# Shaping a minibinder against a PadR family regulator

Our target is a PadR family transcriptional regulator from Veillonellaceae. The site is mostly helical, with hydrophobic side chains lying among charged and polar ones.

Here is the target: MYLSVHDSDRKRAFTLASRHSLKGGTMQVQLKKGVMDMLVLALLTQSDRYGYEIVSTISEYIEISEGTIYPLFNRLKKEKYVETYLKESSTGPSRKYYHITADGRTAYNQMRQEWDEFSGVINILLKGVDYNEQK

And here is our starting binder, 70 residues forming two helices joined by a loop: MSFREILERAIEAFERKAERLREAIARARRGESSSGFSEDYLEWRYALTMIALRILREALAAEEERERRQ

Structure prediction before any mutation:
Amino acid sequence: MYLSVHDSDRKRAFTLASRHSLKGGTMQVQLKKGVMDMLVLALLTQSDRYGYEIVSTISEYIEISEGTIYPLFNRLKKEKYVETYLKESSTGPSRKYYHITADGRTAYNQMRQEWDEFSGVINILLKGVDYNEQK
Amino acid sequence: MSFREILERAIEAFERKAERLREAIARARRGESSSGFSEDYLEWRYALTMIALRILREALAAEEERERRQ
């Protein structure tokens, strides 16, 4: 079936979307970058954490390299979403701890809302099967 | 409401969101937002929206094909 008017509008929108999505890398790169930022901030809403603890926790679920994680920490600090401090240890080396700022909490809440809207697409697909079979 | 209708309404909502984000990104690129992260964040939101649209559109096409076979 050919929907020439609607096809033209959708093609134009897709072309503009592609141009906008090219800044900052591919769409997959942007997705992973934002999810990782959100996950780091989510952990810090619970408590201050040292860098290795953050990496260790996230690595349980997502493959992470040092080349990925340290630029992420630097980015969050540059945007003032987190602050760092050194905490001395009586039994080991000093550790750099990360603390989420008020701006960081605001950013996290917005990222979380965006993620919930996105993941709702998956839920629509899954619940659509249940919804159609609910009788 | 049928599954097809649920998909159609979701697609419409995400298309409106994509349009608003395109406008916001254009404003940010013209310097009407001074935050580099704000532009990166808008691009992240846009990427999520466009991925969701791709998934929904593919699901709608599959659902329409399934309905034709019934």
């Amino acid at each position: 079936m050919y929907l020439s008017v609607h096809d033209s509008d959708r093609k134009r929108a897709f072309t503009l979307a592609s141009r906008h999505s090219l800044k900052g890398g591919t769409m997959q790169v942007q997705l992973k970058k934002g999810v990782m930022d959100m996950l780091v901030l989510a952990l810090l809403t619970q408590s201050d954490r040292y860098g290795y603890e953050i990496v260790s926790t996230i690595s349980e679920y997502i493959e992470i390299s040092e080349g990925t994680i340290y630029p992420l920490f630097n980015r969050l600090k540059k945007e003032k979403y987190v602050e760092t401090y050194l905490k001395e240890s009586s039994t080991g080396p000093s550790r750099k701890y990360y603390h989420i700022t008020a701006d960081g909490r605001t950013a996290y809440n917005q990222m979380r809302q965006e993620w919930d809207e996105f993941s709702g697409v998956i839920n629509i697909l899954l619940k659509g099967v249940d919804y159609n079979e609910q009788k | 409401m049928s599954f097809r209708e649920i998909l159609e309404r979701a697609i419409e909502a995400f298309e409106r969101k994509a349009e608003r984000l395109r406008e916001a990104i254009a404003r940010a690129r013209r310097g009407e937002s001074s935050s580099g992260f704000s532009e990166d964040y808008l691009e992240w939101r846009y990427a999520l929206t466009m991925i969701a649209l791709r998934i929904l559109r593919e699901a709608l096409a599959a659902e329409e094909e399934r309905e034709r076979r019934q």

Every structure and every effect on binding here is computed, and none has been tested at the bench. Substitutions are always in the binder, and each variant is built on, and compared with, the best design so far.

## The second helix and its flanks

From what the model says, D40→P/I51→V/L56→Y likely diminishes binding. Binder I51 starts against target M27, L31 and F118, and binder L56 against target V121. The variant cannot be placed reliably, so disturbed packing and a helix strained by proline are only possibilities.

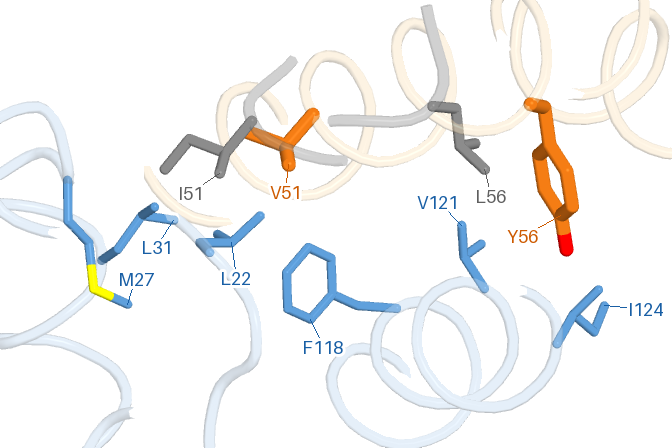
I51→V and L56→Y near target M27, L31, F118 and V121, with old side chains gray, new ones orange and target residues blue. In every panel, a dashed line is a polar contact in that particular model; a bond that most other predictions lack is treated as absent in the text.

Next we model F37→G/L48→P, and it appears to impair binding. Binder F37 has no lasting contact, but L48 nestles among target L31, E114, W115 and F118. No dependable pose emerges; proline plausibly costs both that packing and a helical hydrogen bond.

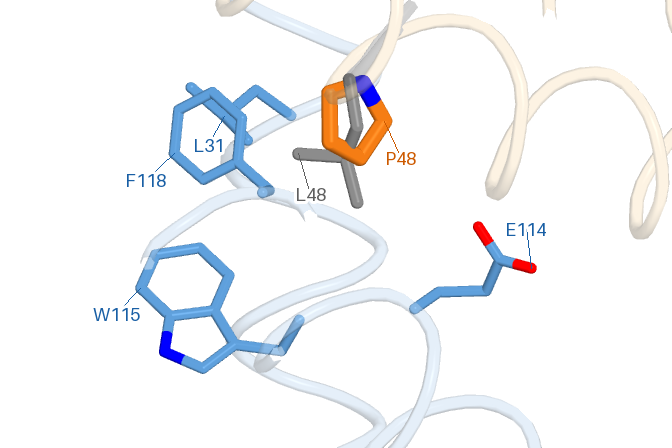
L48→P, overlaid on the earlier pose, with target L31, E114, W115 and F118.

Swapping in F3→W/R29→S/W44→F is predicted to leave a weaker binder. Originally, F3 rests on target I124 and G128, while R29 and W44 hydrogen-bond to the target backbone at H20 and L31, respectively. Phenylalanine lacks tryptophan's ring NH, though the new arrangement is too uncertain to assign blame.

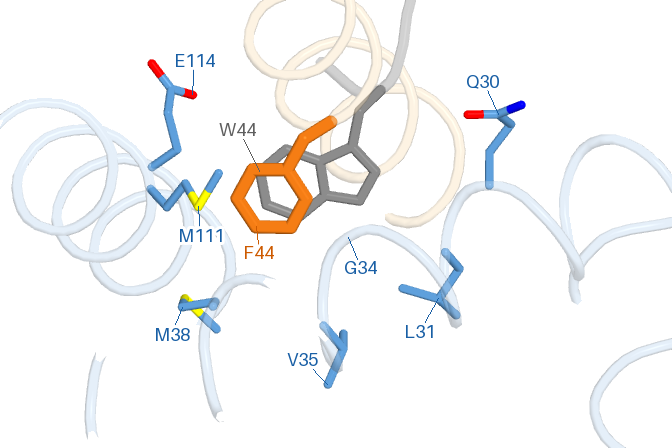
W44→F beside target L31, G34 and M111.

Our model estimates that M1→R/Y41→V diminishes binding. Binder M1 has no steady partner, whereas Y41 lies against target M111 and hydrogen-bonds to the backbone of target Q110. Valine's side chain cannot make that bond, but where the variant sits is unclear.

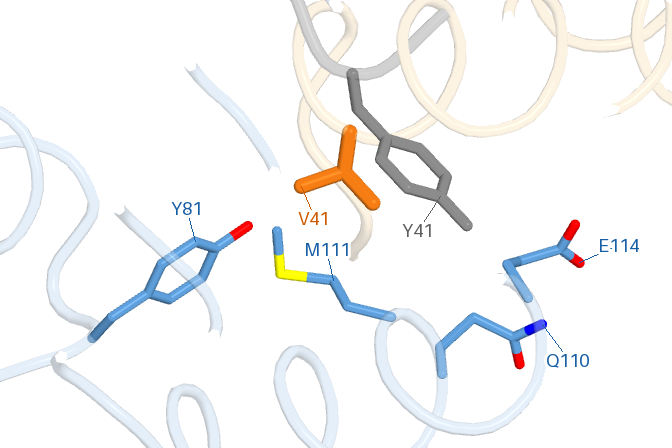
Y41→V among target Y81, Q110 and M111.

By the model's account, S2→N/R29→T/M50→F likely has no effect on binding. Binder position 29 loses its bond to target H20, and position 50 keeps target M27 but loses A17. Binder F14 gains contact with target E117, so the losses may be offset or simply unimportant. We keep the starting design.

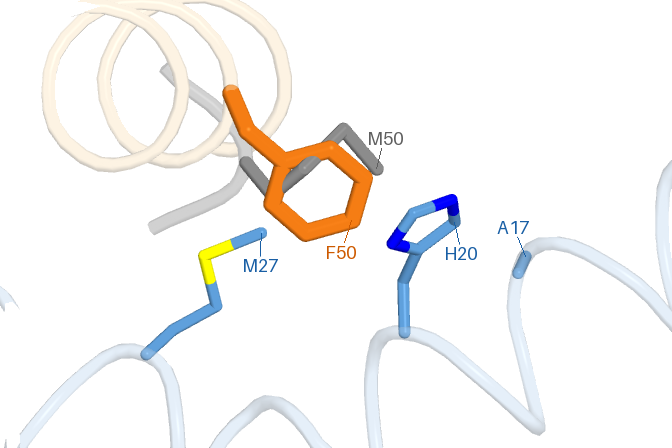
M50→F with target A17, H20 and M27.

What we model now is W44→T/R45→H, and it appears to weaken binding. Binder W44 covers target L31, G34 and M111, and binder R45 forms a salt bridge with target E114. We get no trustworthy pose, but giving up a broad ring and a dependable positive charge could be costly.

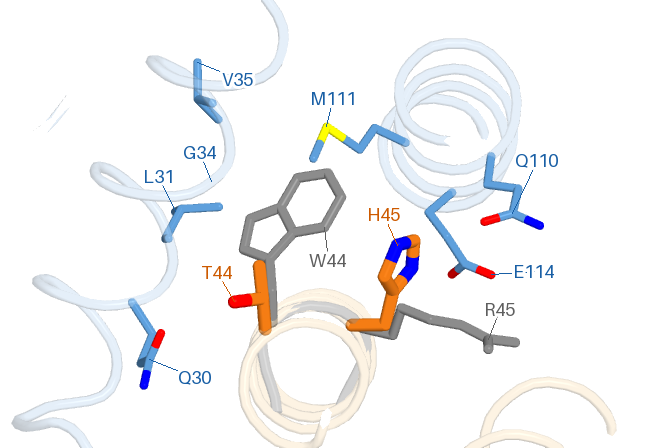
W44→T and R45→H, overlaid on the earlier pose, near target L31, G34, M111 and E114.

Introducing D40→S/I51→M is expected to give a stronger binder. Position 40 gives up faint contacts with target Q30 and K33, and position 51 keeps target L31 and F118 while releasing M27. The pose shifts, perhaps helped by methionine's flexibility, though the contacts do not explain the gain. We carry both substitutions forward.

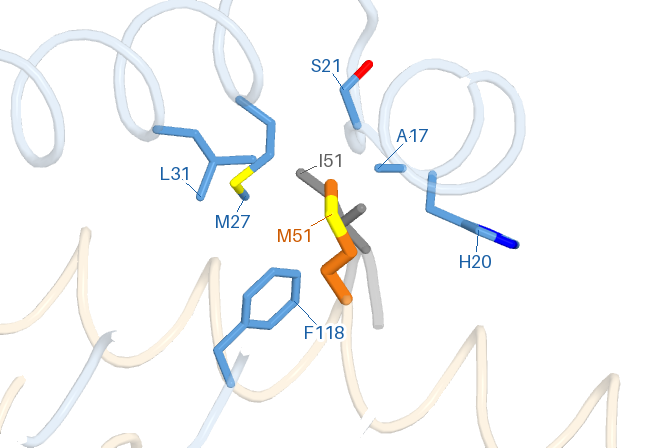
I51→M beside target M27, L31 and F118.

## Around target Y81, M111 and E114

The model estimates that R45→Y/L56→W/A59→Y sharply reduces binding. Tyrosine cannot keep the salt bridge to target E114, and the other rings add bulk where the binder meets target V121 and grazes L125. Crowding is plausible, but there is no reliable pose to confirm it.

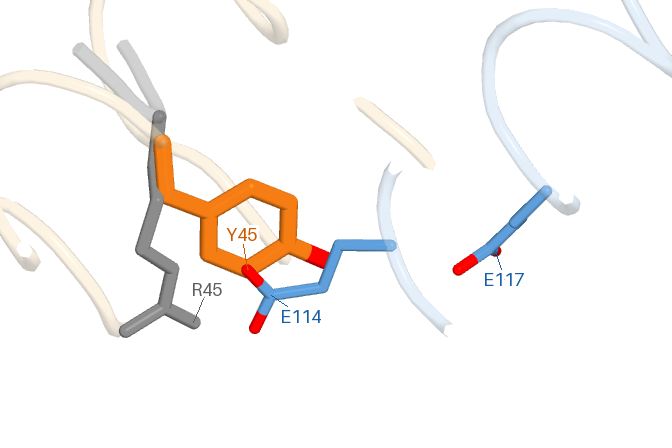
R45→Y with target E114 and E117.

Going by the model, Y41→A/A52→S/E64→I likely lowers binding. Binder position 41 leaves target M111 and only brushes Y81. Binder S52 still meets target V121, now with a polar side chain, and binder position 64 stays out of contact. Binder W44 gains a hydrogen bond to the backbone of target Q30, apparently too little compensation.

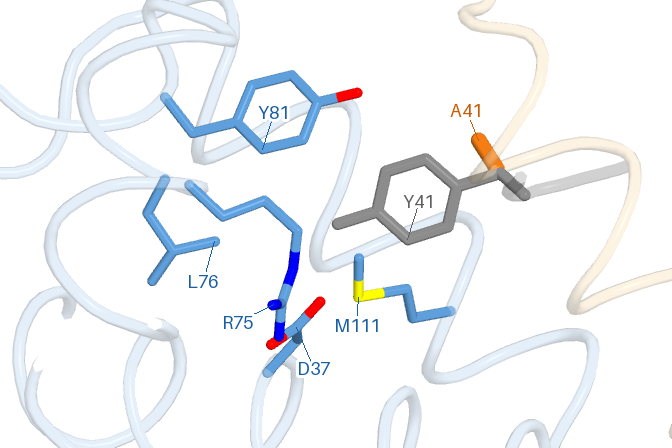
Y41→A near target Y81 and M111.

Here we model S40→D/A47→Y, which appears to impair binding. The tyrosine reaches target Q30, but the aspartate brings a negative charge close to target E79. Binder W44 and L48 both lose packing against target L31, and L48 also loses target W115. Repulsion and loosened packing could each contribute.

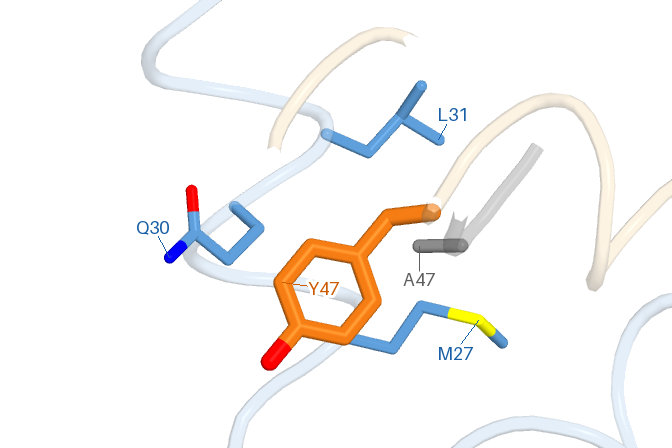
A47→Y beside target M27, Q30 and L31.

Putting in Y41→T/A47→L should, by prediction, make a weaker binder. It removes the ring resting on target M111 and enlarges a side chain that just skims target M27. The model cannot settle on a placement, so the cause stays open.

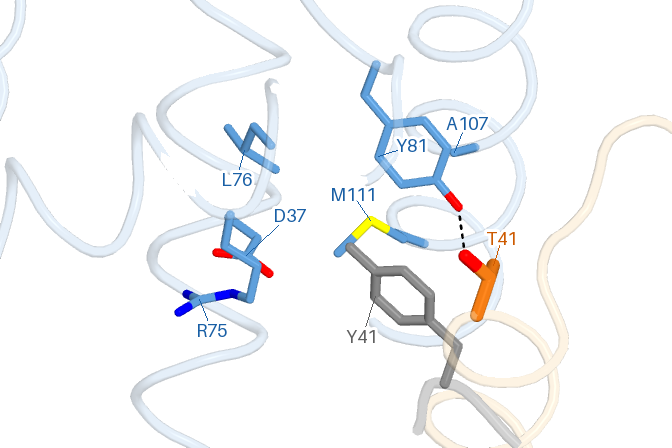
Y41→T with target Y81, A107 and M111.

Our model estimates that Y41→T/R45→F/A52→G greatly boosts binding. Binder T41 trades packing on target M111 for a hydrogen bond to target Y81. Binder F45 forgoes the salt bridge and spreads across target Q110, M111 and E114, while glycine eases away from target V121. In the binder's loop, S38 engages target E79 and Y81, and binder W44 adds target V35.

Threonine also appears in the previous variant, so its company seems to matter: perhaps phenylalanine covers the surface that tyrosine vacates. We keep all three substitutions.

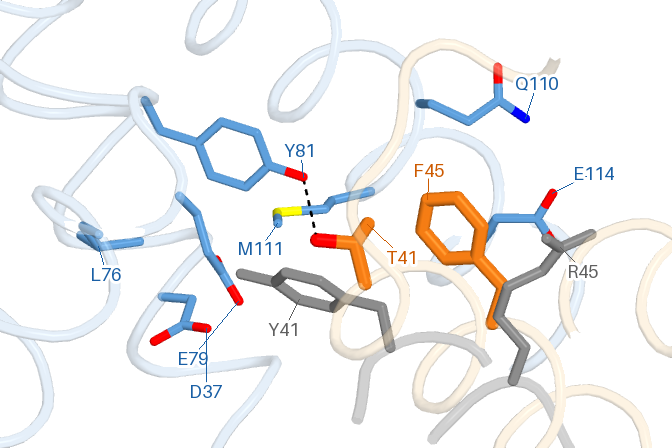
Y41→T and R45→F among target Y81, Q110, M111 and E114.

## The loop and the hydrophobic face

From what the model says, S38→N/G52→F likely diminishes binding severely. Binder S38 hydrogen-bonds to target E79 and Y81, and binder G52 lies just off target F118 and V121. The variant's position is unresolved, but asparagine may upset those bonds, and a ring may not fit at 52.

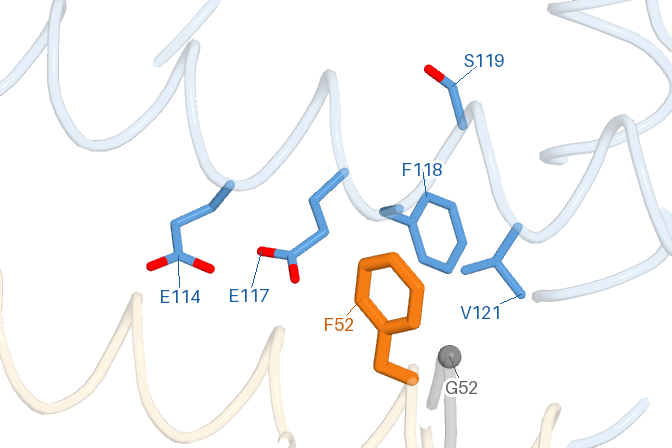
G52→F near target F118 and V121.

When we model S40→D/F45→W, binding appears to suffer badly. Binder S40 sits lightly by target K33, R75 and E79, so aspartate may again face repulsion from that glutamate. Tryptophan may also be too large for the patch at target Q110, M111 and E114. Without a credible pose, both remain guesses.

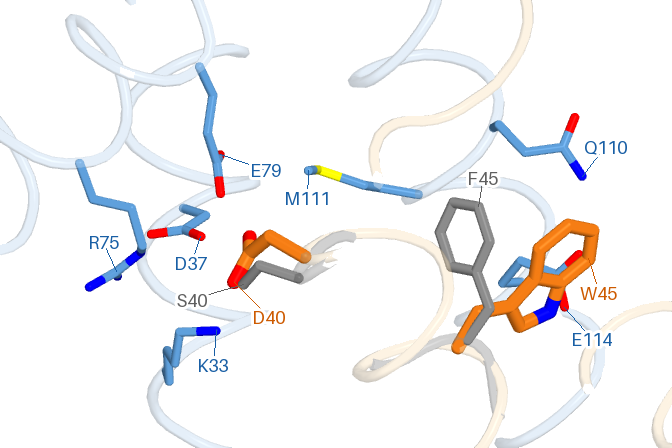
F45→W and S40→D, overlaid on the earlier pose, with target K33, E79, Q110, M111 and E114.

Swapping in F3→R/L48→M is predicted to leave a much weaker binder. Where phenylalanine lies against target I124 and G128, arginine makes only glancing contact. Methionine retains target L31, W115 and F118 but drops E114. A charged side chain seems ill suited to the first patch, although either change could matter.

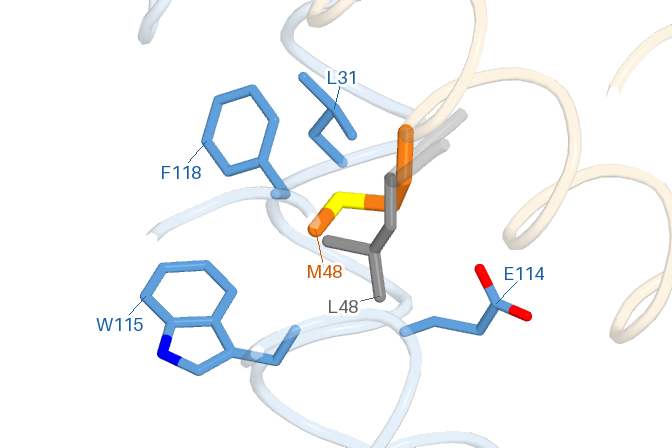
L48→M among target L31, E114, W115 and F118.

The model estimates that A13→K/A47→L improves binding. Position 13 has no steady target contact before or after, while position 47 goes from grazing target M27 to packing against M27, Q30 and L31. That added packing is the likelier cause, and since leucine here earlier belonged to a losing variant, it may depend on the surrounding residues. Both substitutions stay.

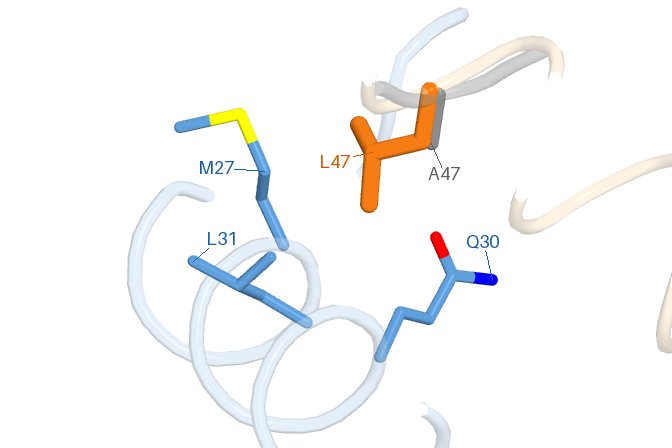
A47→L beside target M27, Q30 and L31.

According to the model, F14→L/L47→F likely reduces binding. Binder position 14 nearly lets go of target V121, and the ring at 47 reaches only the partners leucine already has. The hydrogen bond from binder W44 moves along the target backbone from L31 to Q30, suggesting that the extra bulk nudges the interface.

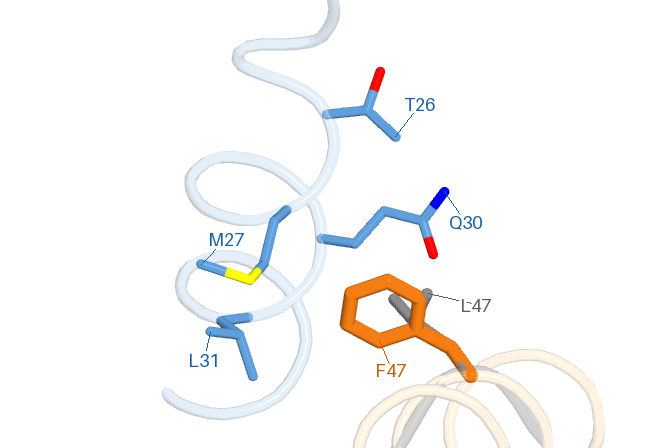
L47→F, with the old binder overlaid on the new pose, near target M27, Q30 and L31.

What we model here is K17→Y/S38→Y/W44→G, and it appears to impair binding greatly. Binder K17 forms salt bridges with target E114 and E117, S38 bonds to target E79 and Y81, and W44 lies against target G34, V35, M111 and W115. No convincing pose remains, perhaps because so many contacts are disturbed together.

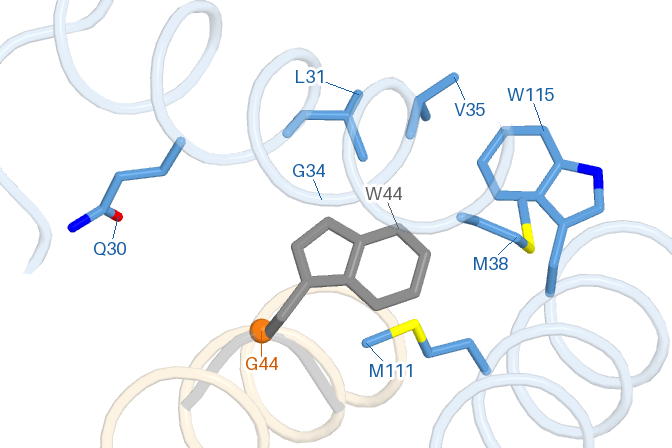
W44→G, overlaid on the earlier pose, with target L31, G34, V35, M111 and W115.

## The whole interface

The best design overall carries A13→K/D40→S/Y41→T/R45→F/A47→L/I51→M/A52→G. Its interface is modeled with confidence, and it is predicted to bind far better than the start.

Here is its sequence: MSFREILERAIEKFERKAERLREAIARARRGESSSGFSESTLEWFYLLTMMGLRILREALAAEEERERRQ

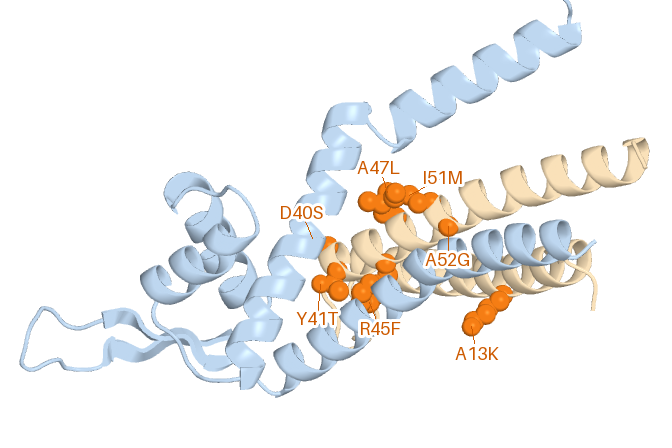
The final complex, with the target pale blue, the binder pale orange and side chains that differ from the start as orange spheres.

So what does this target want? The predictions favor a hydrophobic face on the binder's second helix. W44 supplies a broad ring and a hydrogen bond to the target backbone, F45 covers target Q110, M111 and E114, and L47 meets target M27, Q30 and L31. Binder L48 and M51 rest on target F118, and I55 and L56 on target V121.

Around that face, they favor small hydroxyl side chains at binder 38 and 41 for target E79 and Y81, phenylalanines at binder 3, 14 and 37 for further packing, and lysine at binder 17 for target E114 and E117.

They disfavor proline in the second helix, aspartate at binder 40, aromatic rings at 47, 52 or 56, and replacing W44. Every variant changes several residues together, so treat these as preferences seen in combination, and judge each side chain alongside its neighbors.